The target, a bacterial type II toxin-antitoxin system toxin of the RelE/ParE family, posed a problem of mixed chemistry. Its site combined greasy leucines and isoleucines with charged glutamates and arginines, spread over helices and strand. A binder had to cover the hydrocarbon while leaving the charges either paired or in water.

The target sequence: MMFSLRLTEAAQSDIIEILVWSEAEFGERVRGLYEHLIATALRDIAAAPERPGSKSRPELGSDARSWHLRGSRDRARRSDGVVNRPRHFLIYKVADNRTIVITRILHDAMELRRHLPSSADHPFRDADH

The starting design, a 63-residue minibinder: MEKFFFAIFRIFLTLAKENPGSLEQPIEIFNELFQKGKGDPEFRKEFDKAYKELEEILKIKKK

Structure prediction before any mutation:
């Protein structure tokens, strides 16, 4: 049973920064590998948000969890390659309605508390159509 | 930078093949991209590609 999944605006911006960086550093093929890795990790969390390797992160907010992208690397392998040493993790929480909210995607060399609000999470709002 | 916004949309489409409950936000993003780009031919080309991908998924879900 897969959970529904949403990305905050901050998480969307984090993905864009990763893709911009990877294309600039390594070219379009590697950017494509990062796209696939991120998609695979989101699928992994949606299938089992408390899967082995997921860690509770109460210092990052109530109900916060992290999933390091290395845990999805092998499932994200393509015929044209894989991101060999993923250095990012997903920060997310599970909401009451079987929805997973991805709040950030951060580099693992950074102190996590510096990149999340010190107060409360703010829900993503893009409700106009 | 608009091509990277379409990358987020494509990531969601991959999820939607296995989880229809995750389609709400991609549809919201798709509609926003349409409003931003309806007067821009280059943006329109990326939009048309994304629309065809979404349309194929919806045909699969109807079966």

All structures and binding outcomes here came from computer prediction, and none was measured in an experiment. Each candidate made substitutions in the binder and was compared with the template, the best design up to that point.

## Candidate 1: F5V/F12W/T14W

In the binder's first helix, Phe5 rested on target Ile16, Phe12 lay against target Leu5 and Leu7, and Thr14 had no steady partner. Carrying F5V/F12W/T14W, the binder was essentially unchanged in predicted binding, and the template stayed.

Trp12 added target Arg6, and Trp14 reached target Glu35, His36 and Ala39, but Val5 only grazed Ile16. Gains and losses may have cancelled.

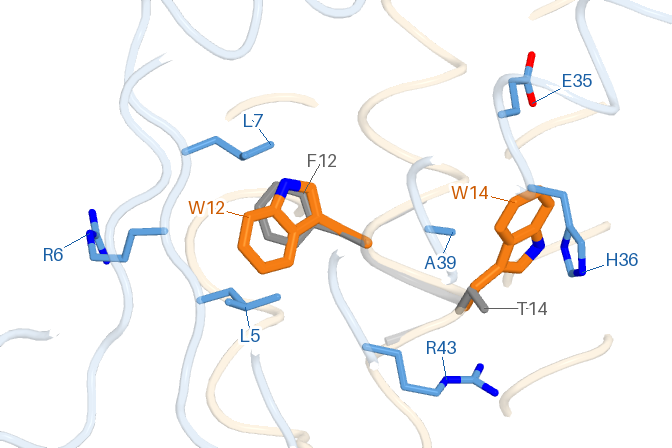
F12W and T14W near target Leu5, Leu7, Glu35 and Ala39, with old side chains gray, new ones orange and target residues blue. Only one of the repeated predictions is pictured each time, with dashes for its possible hydrogen bonds; the text goes by what most predictions agree on, which may be fewer bonds.

## Candidate 2: I11V/Q25Y

Binder Ile11 sat against the target's helical Ile38 and Ala39, while Gln25, in the binder's loop, touched target Arg6. I11V/Q25Y likely made a looser binder than the template, according to the prediction.

No reliable bound structure emerged. Valine is a carbon shorter than isoleucine and may have underfilled the hydrophobic patch, though the tyrosine could also have contributed.

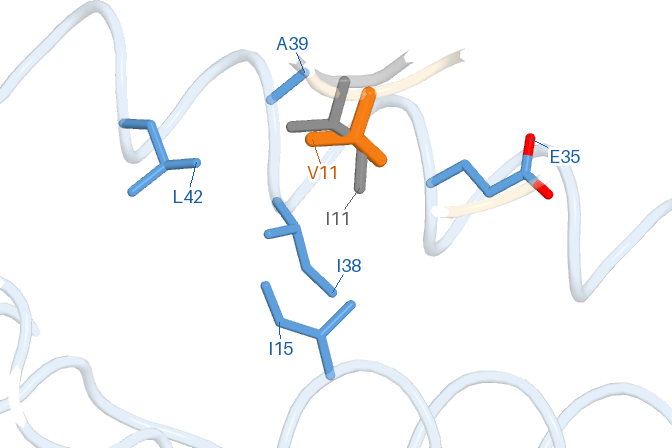
I11V beside target Ile38, Ala39 and Leu42.

## Candidate 3: R10L/I11Y

Here binder Ile11 changed along with Arg10, which formed a salt bridge with target Glu35 but lay near the like-charged target Arg31. I'd call R10L/I11Y a loser for predicted binding.

The model could not place this binder with confidence. Leucine cannot keep a salt bridge, and tyrosine may have been too bulky for isoleucine's place.

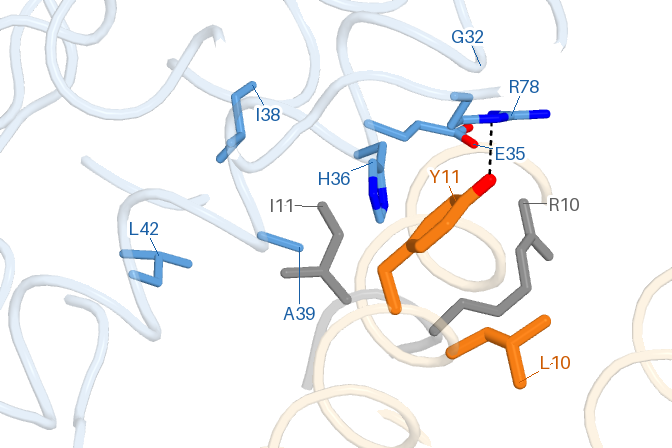
R10L and I11Y near target Glu35, Ile38 and Ala39.

## Candidate 4: I29L

Ile29, in the binder's second helix, had no lasting contact with the target. When I29L was modeled, the complex was about as stable as before, and isoleucine was kept.

Leu29 reached target Leu7, and binder Ile11 picked up target Glu35. However, binder Phe4 left target Arg31 and Phe12 left target Leu5, suggesting a reshuffle with no net benefit.

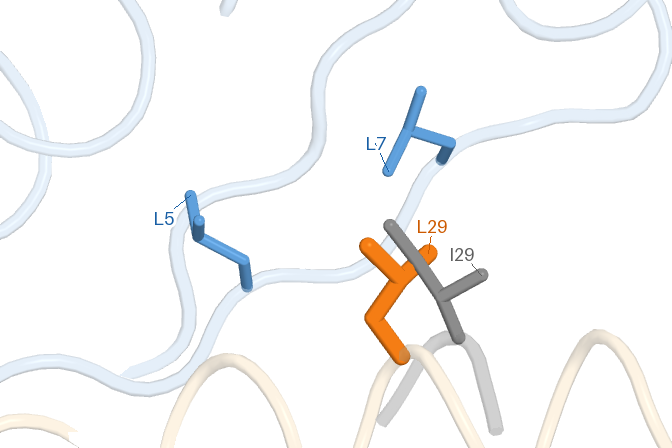
I29L near target Leu5 and Leu7, with the old binder laid onto the new pose.

## Candidate 5: I8L

Binder Ile8, in the first helix, nestled against Gln12, Ile15 and Ile16 on a target helix. Consider I8L, which tended to improve predicted binding and became the template.

Leu8 kept the same partners, while binder Phe5 and Phe12 lost target Ile16 and Leu5, respectively, so the contacts did not explain the gain. Leucine branches farther from the backbone and favors helices more than isoleucine, which may have helped.

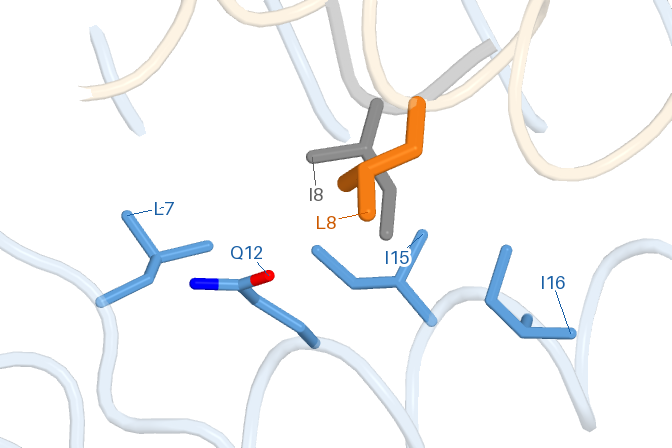
I8L against target Gln12, Ile15 and Ile16.

## Candidate 6: F4A/L15V/E18V

F4A/L15V/E18V shrank side chains along the binder's first helix. Phe4 had covered target Ile16, Leu19, Val20, Glu23 and Arg31; Leu15 had touched target Leu5, Leu42 and Arg43; and Glu18 had paired with that arginine. The predicted effect was a looser hold.

Ala4 retained only Ile16, Val15 lost Arg43, and Val18 touched Arg43 and target Met2 without a salt bridge. Removing the broad aromatic ring was a plausible cost, though it was not tested alone.

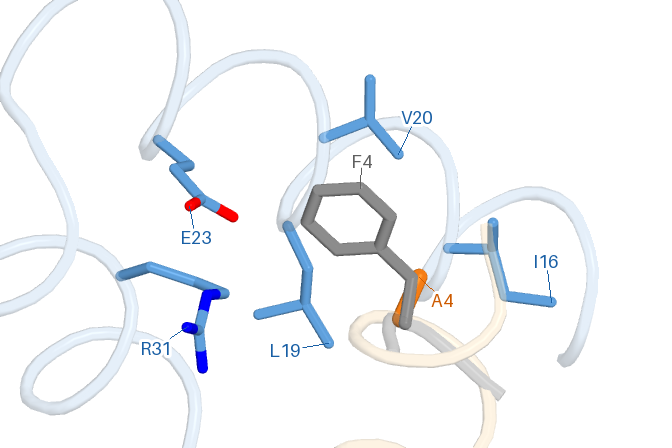
F4A facing target Ile16, Leu19, Val20, Glu23 and Arg31.

## Candidate 7: F4L/E18Q/E24A

Binder Phe4 lay on the patch around target Leu19, while binder Glu18 and the loop's Glu24 made salt bridges with target Arg43 and Arg6, respectively. Carrying F4L/E18Q/E24A, the binder was severely impaired in predicted binding.

No trustworthy pose remained. Losing the ring and the charge pairs together may have removed too much support.

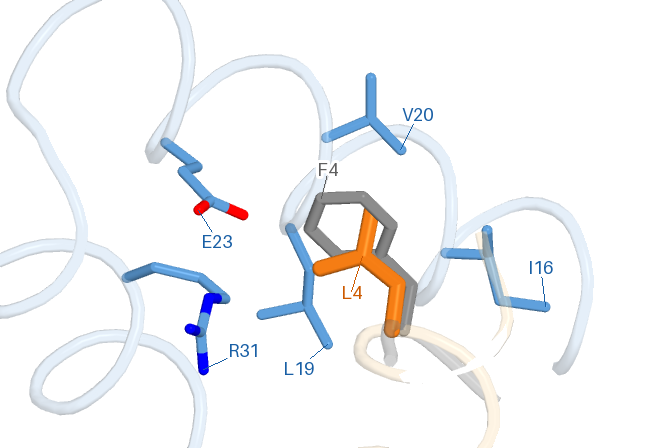
F4L near target Ile16, Leu19 and Val20.

## Candidate 8: L8N/E18V

Binder Leu8 covered target Gln12, Ile15 and Ile16, and binder Glu18 paired with target Arg43. In the model, L8N/E18V likely made a looser binder than the template.

Asn8 hydrogen-bonded to the backbone of Gln12 but abandoned both isoleucines, and Val18 merely brushed target Met2. A polar amide was probably poor cover for hydrocarbon, though the missing salt bridge could also have mattered.

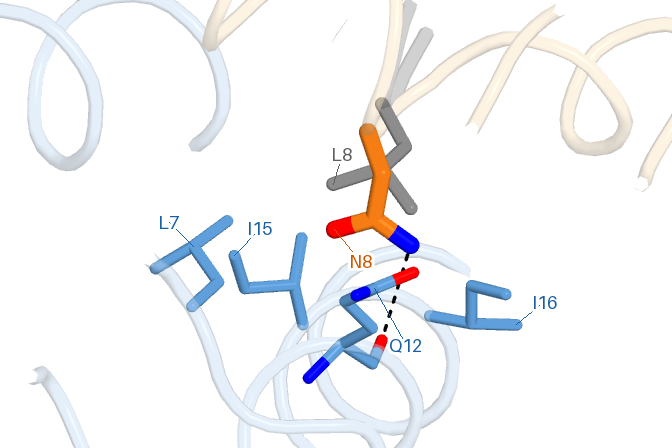
L8N beside target Gln12, Ile15 and Ile16.

## Candidate 9: A7F/F9M/Q25H

In the binder's first helix, Ala7 touched target Glu35 and Phe9 had no steady partner. The loop's Gln25 met target Arg6 and hydrogen-bonded to the backbone of target Leu7. I'd call A7F/F9M/Q25H a winner for predicted binding, and it became the template.

Phe7 spanned target Arg31 and Glu35, whose carbon stems can support a ring, while Met9 and His25 made no stable contact. Binder Gly21 and Ser22 gained backbone hydrogen bonds to target Ser4 and Leu5, although binder Phe4 left Arg31. Either the new ring or the loop's pairing with the strand could have helped.

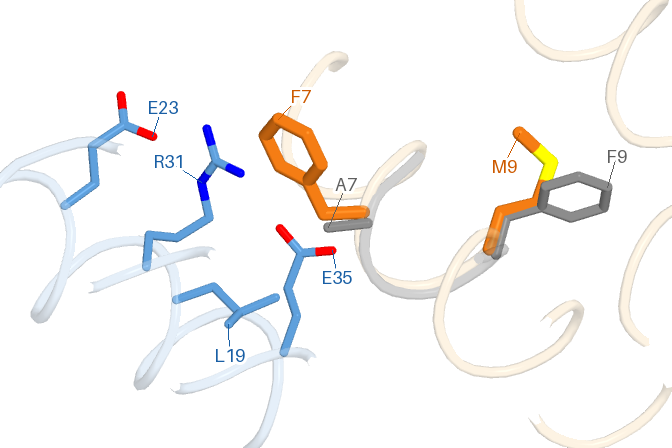
A7F and F9M, with target Leu19, Glu23, Arg31 and Glu35.

## Candidate 10: L23M

Leu23, in the binder's loop, only skimmed target Leu5. When L23M was modeled, the complex was greatly destabilized.

Met23 skimmed Leu5 too, but neighboring binder Glu24 lost its packing and hydrogen bond with target Thr99. Leucine may have helped shape the loop, a role that its slight target contact would not reveal.

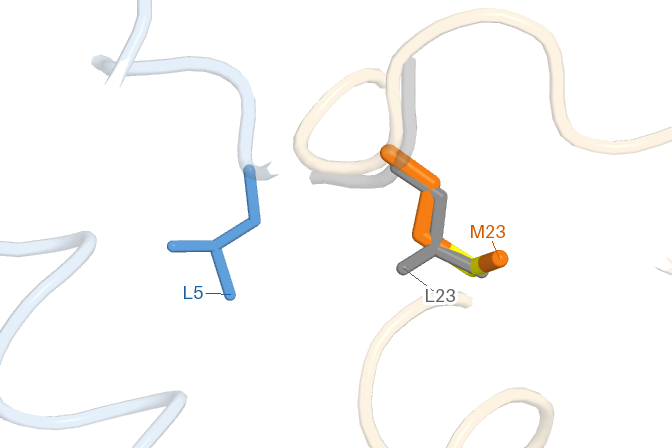
L23M next to target Leu5.

## Candidate 11: I11S

Binder Ile11 now rested on target Glu35, Ile38 and Ala39. Consider I11S, which tended to worsen predicted binding drastically.

The model found no convincing placement. This substitution isolated the position, and small, polar serine presumably left a hydrophobic hollow unfilled.

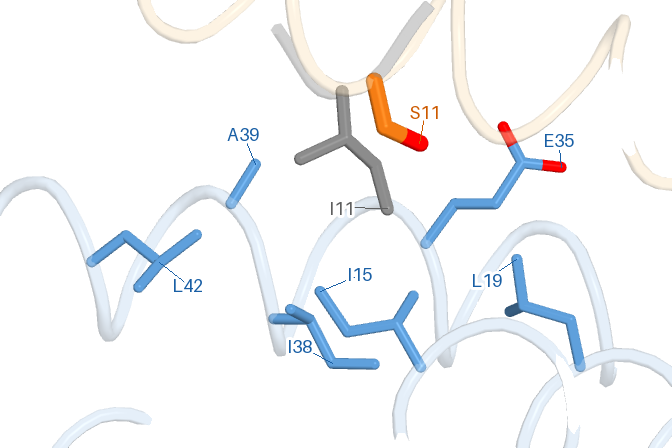
I11S near target Glu35, Ile38 and Ala39, with the variant laid onto the earlier design's pose.

## Candidate 12: L23W

The change was L23W, at the binder loop residue that grazed target Leu5. The predicted effect was a much looser hold.

Trp23 packed against target Leu5 and Leu7, binder Phe5 regained target Ile16, and binder Lys36 hydrogen-bonded to target Gln12. These additions did not account for the decline. As with methionine, the loop may have depended on leucine's particular shape.

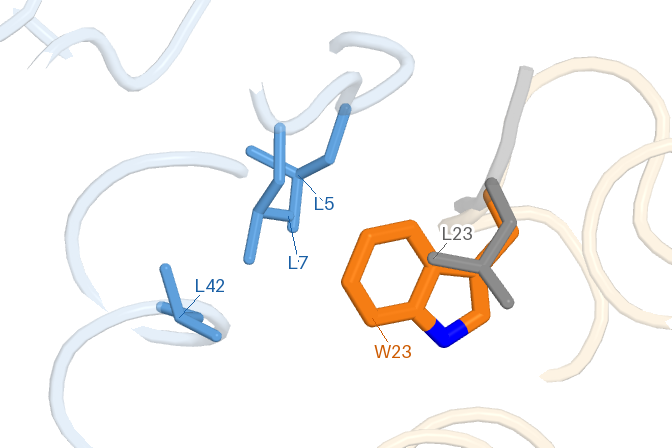
L23W near target Leu5, Leu7 and Leu42.

## Candidate 13: F12L/E32K

Binder Phe12 touched target Leu7 and Gln12, while Glu32, in the binder's second helix, sat close to the equally negative target Glu9. Carrying F12L/E32K, the binder was greatly improved in predicted binding and became the template.

Lys32 formed a salt bridge with Glu9, whereas Leu12 hardly reached Leu7. Binder Glu24 gained packing on target Leu5, and binder Phe5 replaced Phe4 on target Ile16. Turning repulsion into attraction was an appealing explanation, but the smaller leucine might also have let the binder settle.

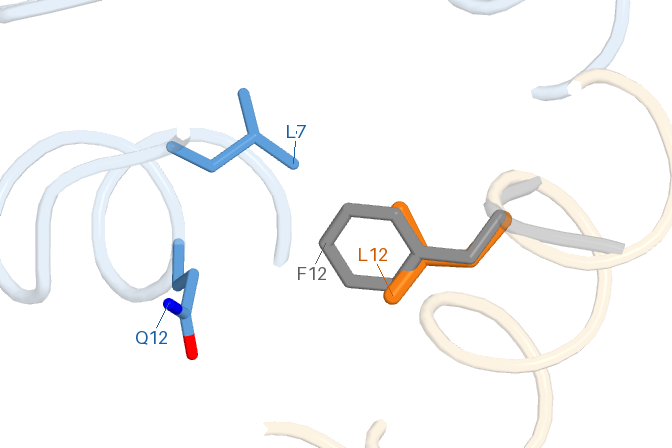
F12L beside target Leu7 and Gln12.

## Candidate 14: F4Y

Binder Phe4 lay on target Leu19, Val20 and Glu23. F4Y likely made a looser binder than the template, by the model's estimate.

Tyr4 kept those partners and hydrogen-bonded to Glu23, yet binder Glu24 lost packing on target Ser4 and Leu5. Accommodating the hydroxyl may have shifted the binder at the loop's expense.

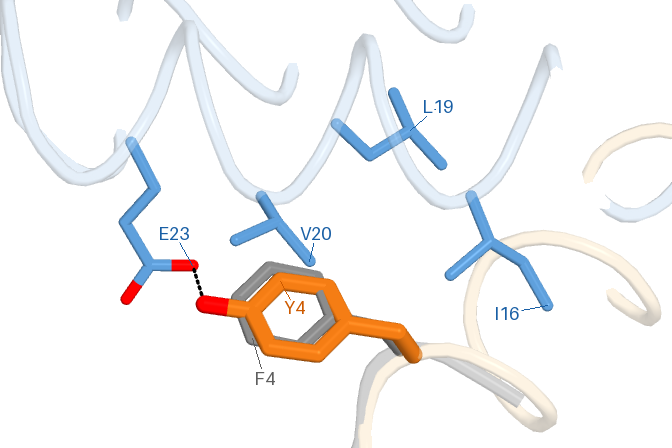
F4Y against target Leu19, Val20 and Glu23.

## Candidate 15: I11L/E24M

Binder Ile11 occupied its patch on target Glu35, Ile38 and Ala39. Binder Glu24 ran along target Ser4, Leu5 and Arg6, with a backbone hydrogen bond to Leu5, a salt bridge to Arg6 and a hydrogen bond to target Thr99. I'd call I11L/E24M a heavy loser for predicted binding.

Leu11 lost Ala39. Met24 preserved the packing and backbone bond but lost the salt bridge and the bond to Thr99. Altered shape, missing charge or both could have been responsible.

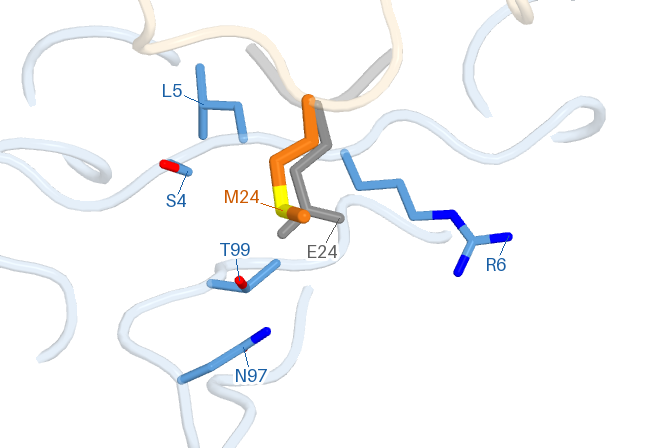
E24M near target Ser4, Leu5, Arg6 and Thr99.

## Candidate 16: I11V/E18V

Valines replaced binder Ile11, which sat on target Ile38 and its neighbors, and binder Glu18, the partner of target Arg43. When I11V/E18V was modeled, the complex was strongly destabilized.

The pose was too uncertain to read. The result fitted a need for isoleucine at binder position 11, without separating that from the loss of glutamate.

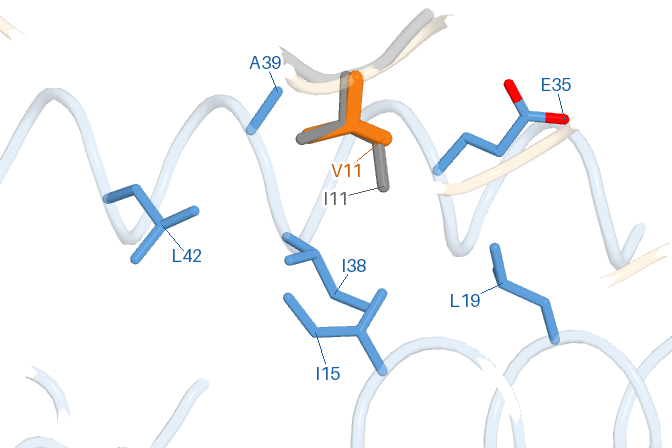
I11V near target Ile38 and Ala39, with the variant laid onto the earlier design's pose.

## Candidate 17: K3L/I11V/E18V

The same valines came with a substitution at binder Lys3, which formed a salt bridge with target Glu23. Consider K3L/I11V/E18V, which tended to worsen predicted binding sharply.

Again there was no dependable pose. Leucine offered no rescue, but its own effect could not be judged.

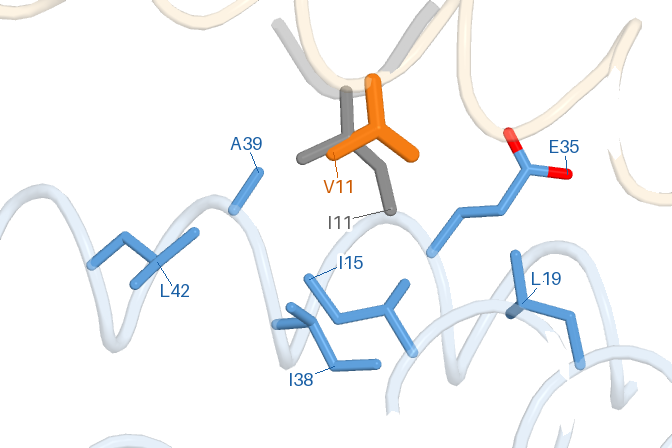
I11V by target Glu35, Ile38 and Leu42, with the variant laid onto the earlier design's pose.

## Candidate 18: T14M/E18V/P26F

The change was T14M/E18V/P26F. Binder Thr14 had touched target Ala39, Glu18 had paired with target Arg43, and Pro26, in the second helix, had no steady partner. The predicted hold was neither tighter nor looser, so the template stayed.

Met14 extended to target Glu35 and His36, Val18 lay on target Met2 and Arg43, and Phe26 brushed target Leu5. The binder's loop lost its backbone-to-backbone bonds with Leu5 but made other hydrogen bonds. The Arg43 salt bridge thus seemed dispensable in this combination, pointing more suspicion at I11V in the preceding candidates.

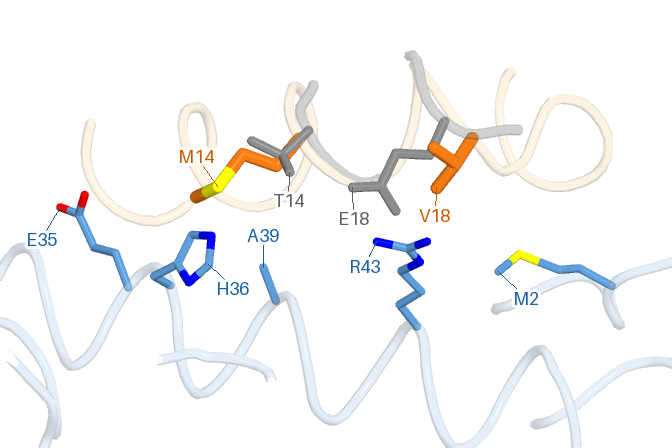
T14M and E18V near target Met2, Glu35, His36, Ala39 and Arg43.

## Candidate 19: L15V

Binder Leu15, in the first helix, leaned on target Leu42 and Arg43. Carrying L15V, the binder was about unchanged in predicted binding, and leucine was kept.

Val15 held on to Leu42 and exchanged Arg43 for target Ala39. This spot apparently tolerated a smaller hydrophobe, making L15V a less likely cause of the decline in candidate 6.

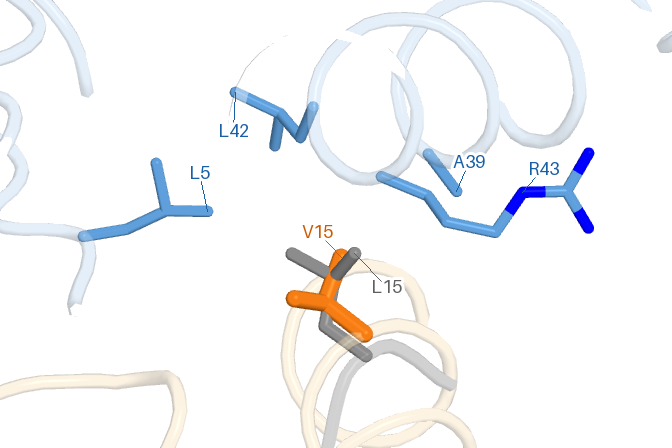
L15V beside target Ala39, Leu42 and Arg43.

## What this target wanted

The best design was candidate 13, which had accumulated A7F/I8L/F9M/F12L/Q25H/E32K. Its interface was modeled with confidence, and its predicted binding was far better than that of the starting design.

Its sequence: MEKFFFFLMRILLTLAKENPGSLEHPIEIFNKLFQKGKGDPEFRKEFDKAYKELEEILKIKKK

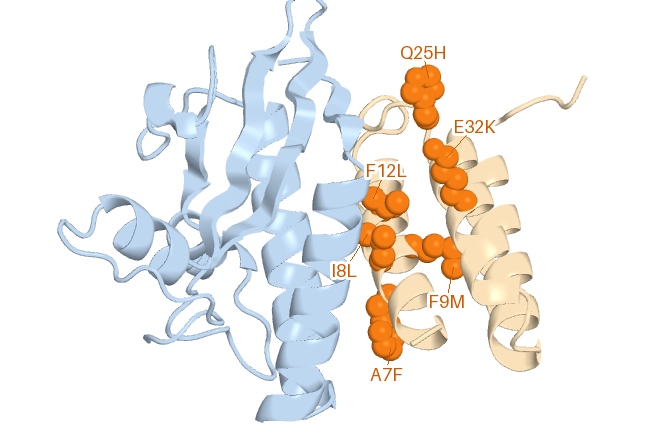
The final complex, with the target pale blue, the binder pale orange and side chains that differ from the start as orange spheres.

The predictions favored a closely fitted hydrophobic face on the binder's first helix: Phe4 on target Leu19 and Val20, Leu8 on target Ile15 and Ile16, and Ile11 on target Ile38 and Ala39. Binder position 15 accepted leucine or valine against target Leu42. Phe7, lying over target Arg31 and Glu35, and the smaller Leu12 each arrived in a favorable combination.

Around that face, the favored design matched charges, pairing binder Lys32 with target Glu9, Glu24 with target Arg6, Lys3 with target Glu23 and Arg10 with target Glu35. None of these pairs was tested alone, and the one between binder Glu18 and target Arg43 appeared negotiable. The binder's loop kept Leu23 and bonded through its backbone to the target strand at Ser4 and Leu5.

The predictions argued against replacing binder Ile11, Phe4 or Leu23, since every candidate that did so fared worse, and against a polar side chain at binder position 8. Extra bulk or an added hydrogen bond did not by itself mean better predicted binding.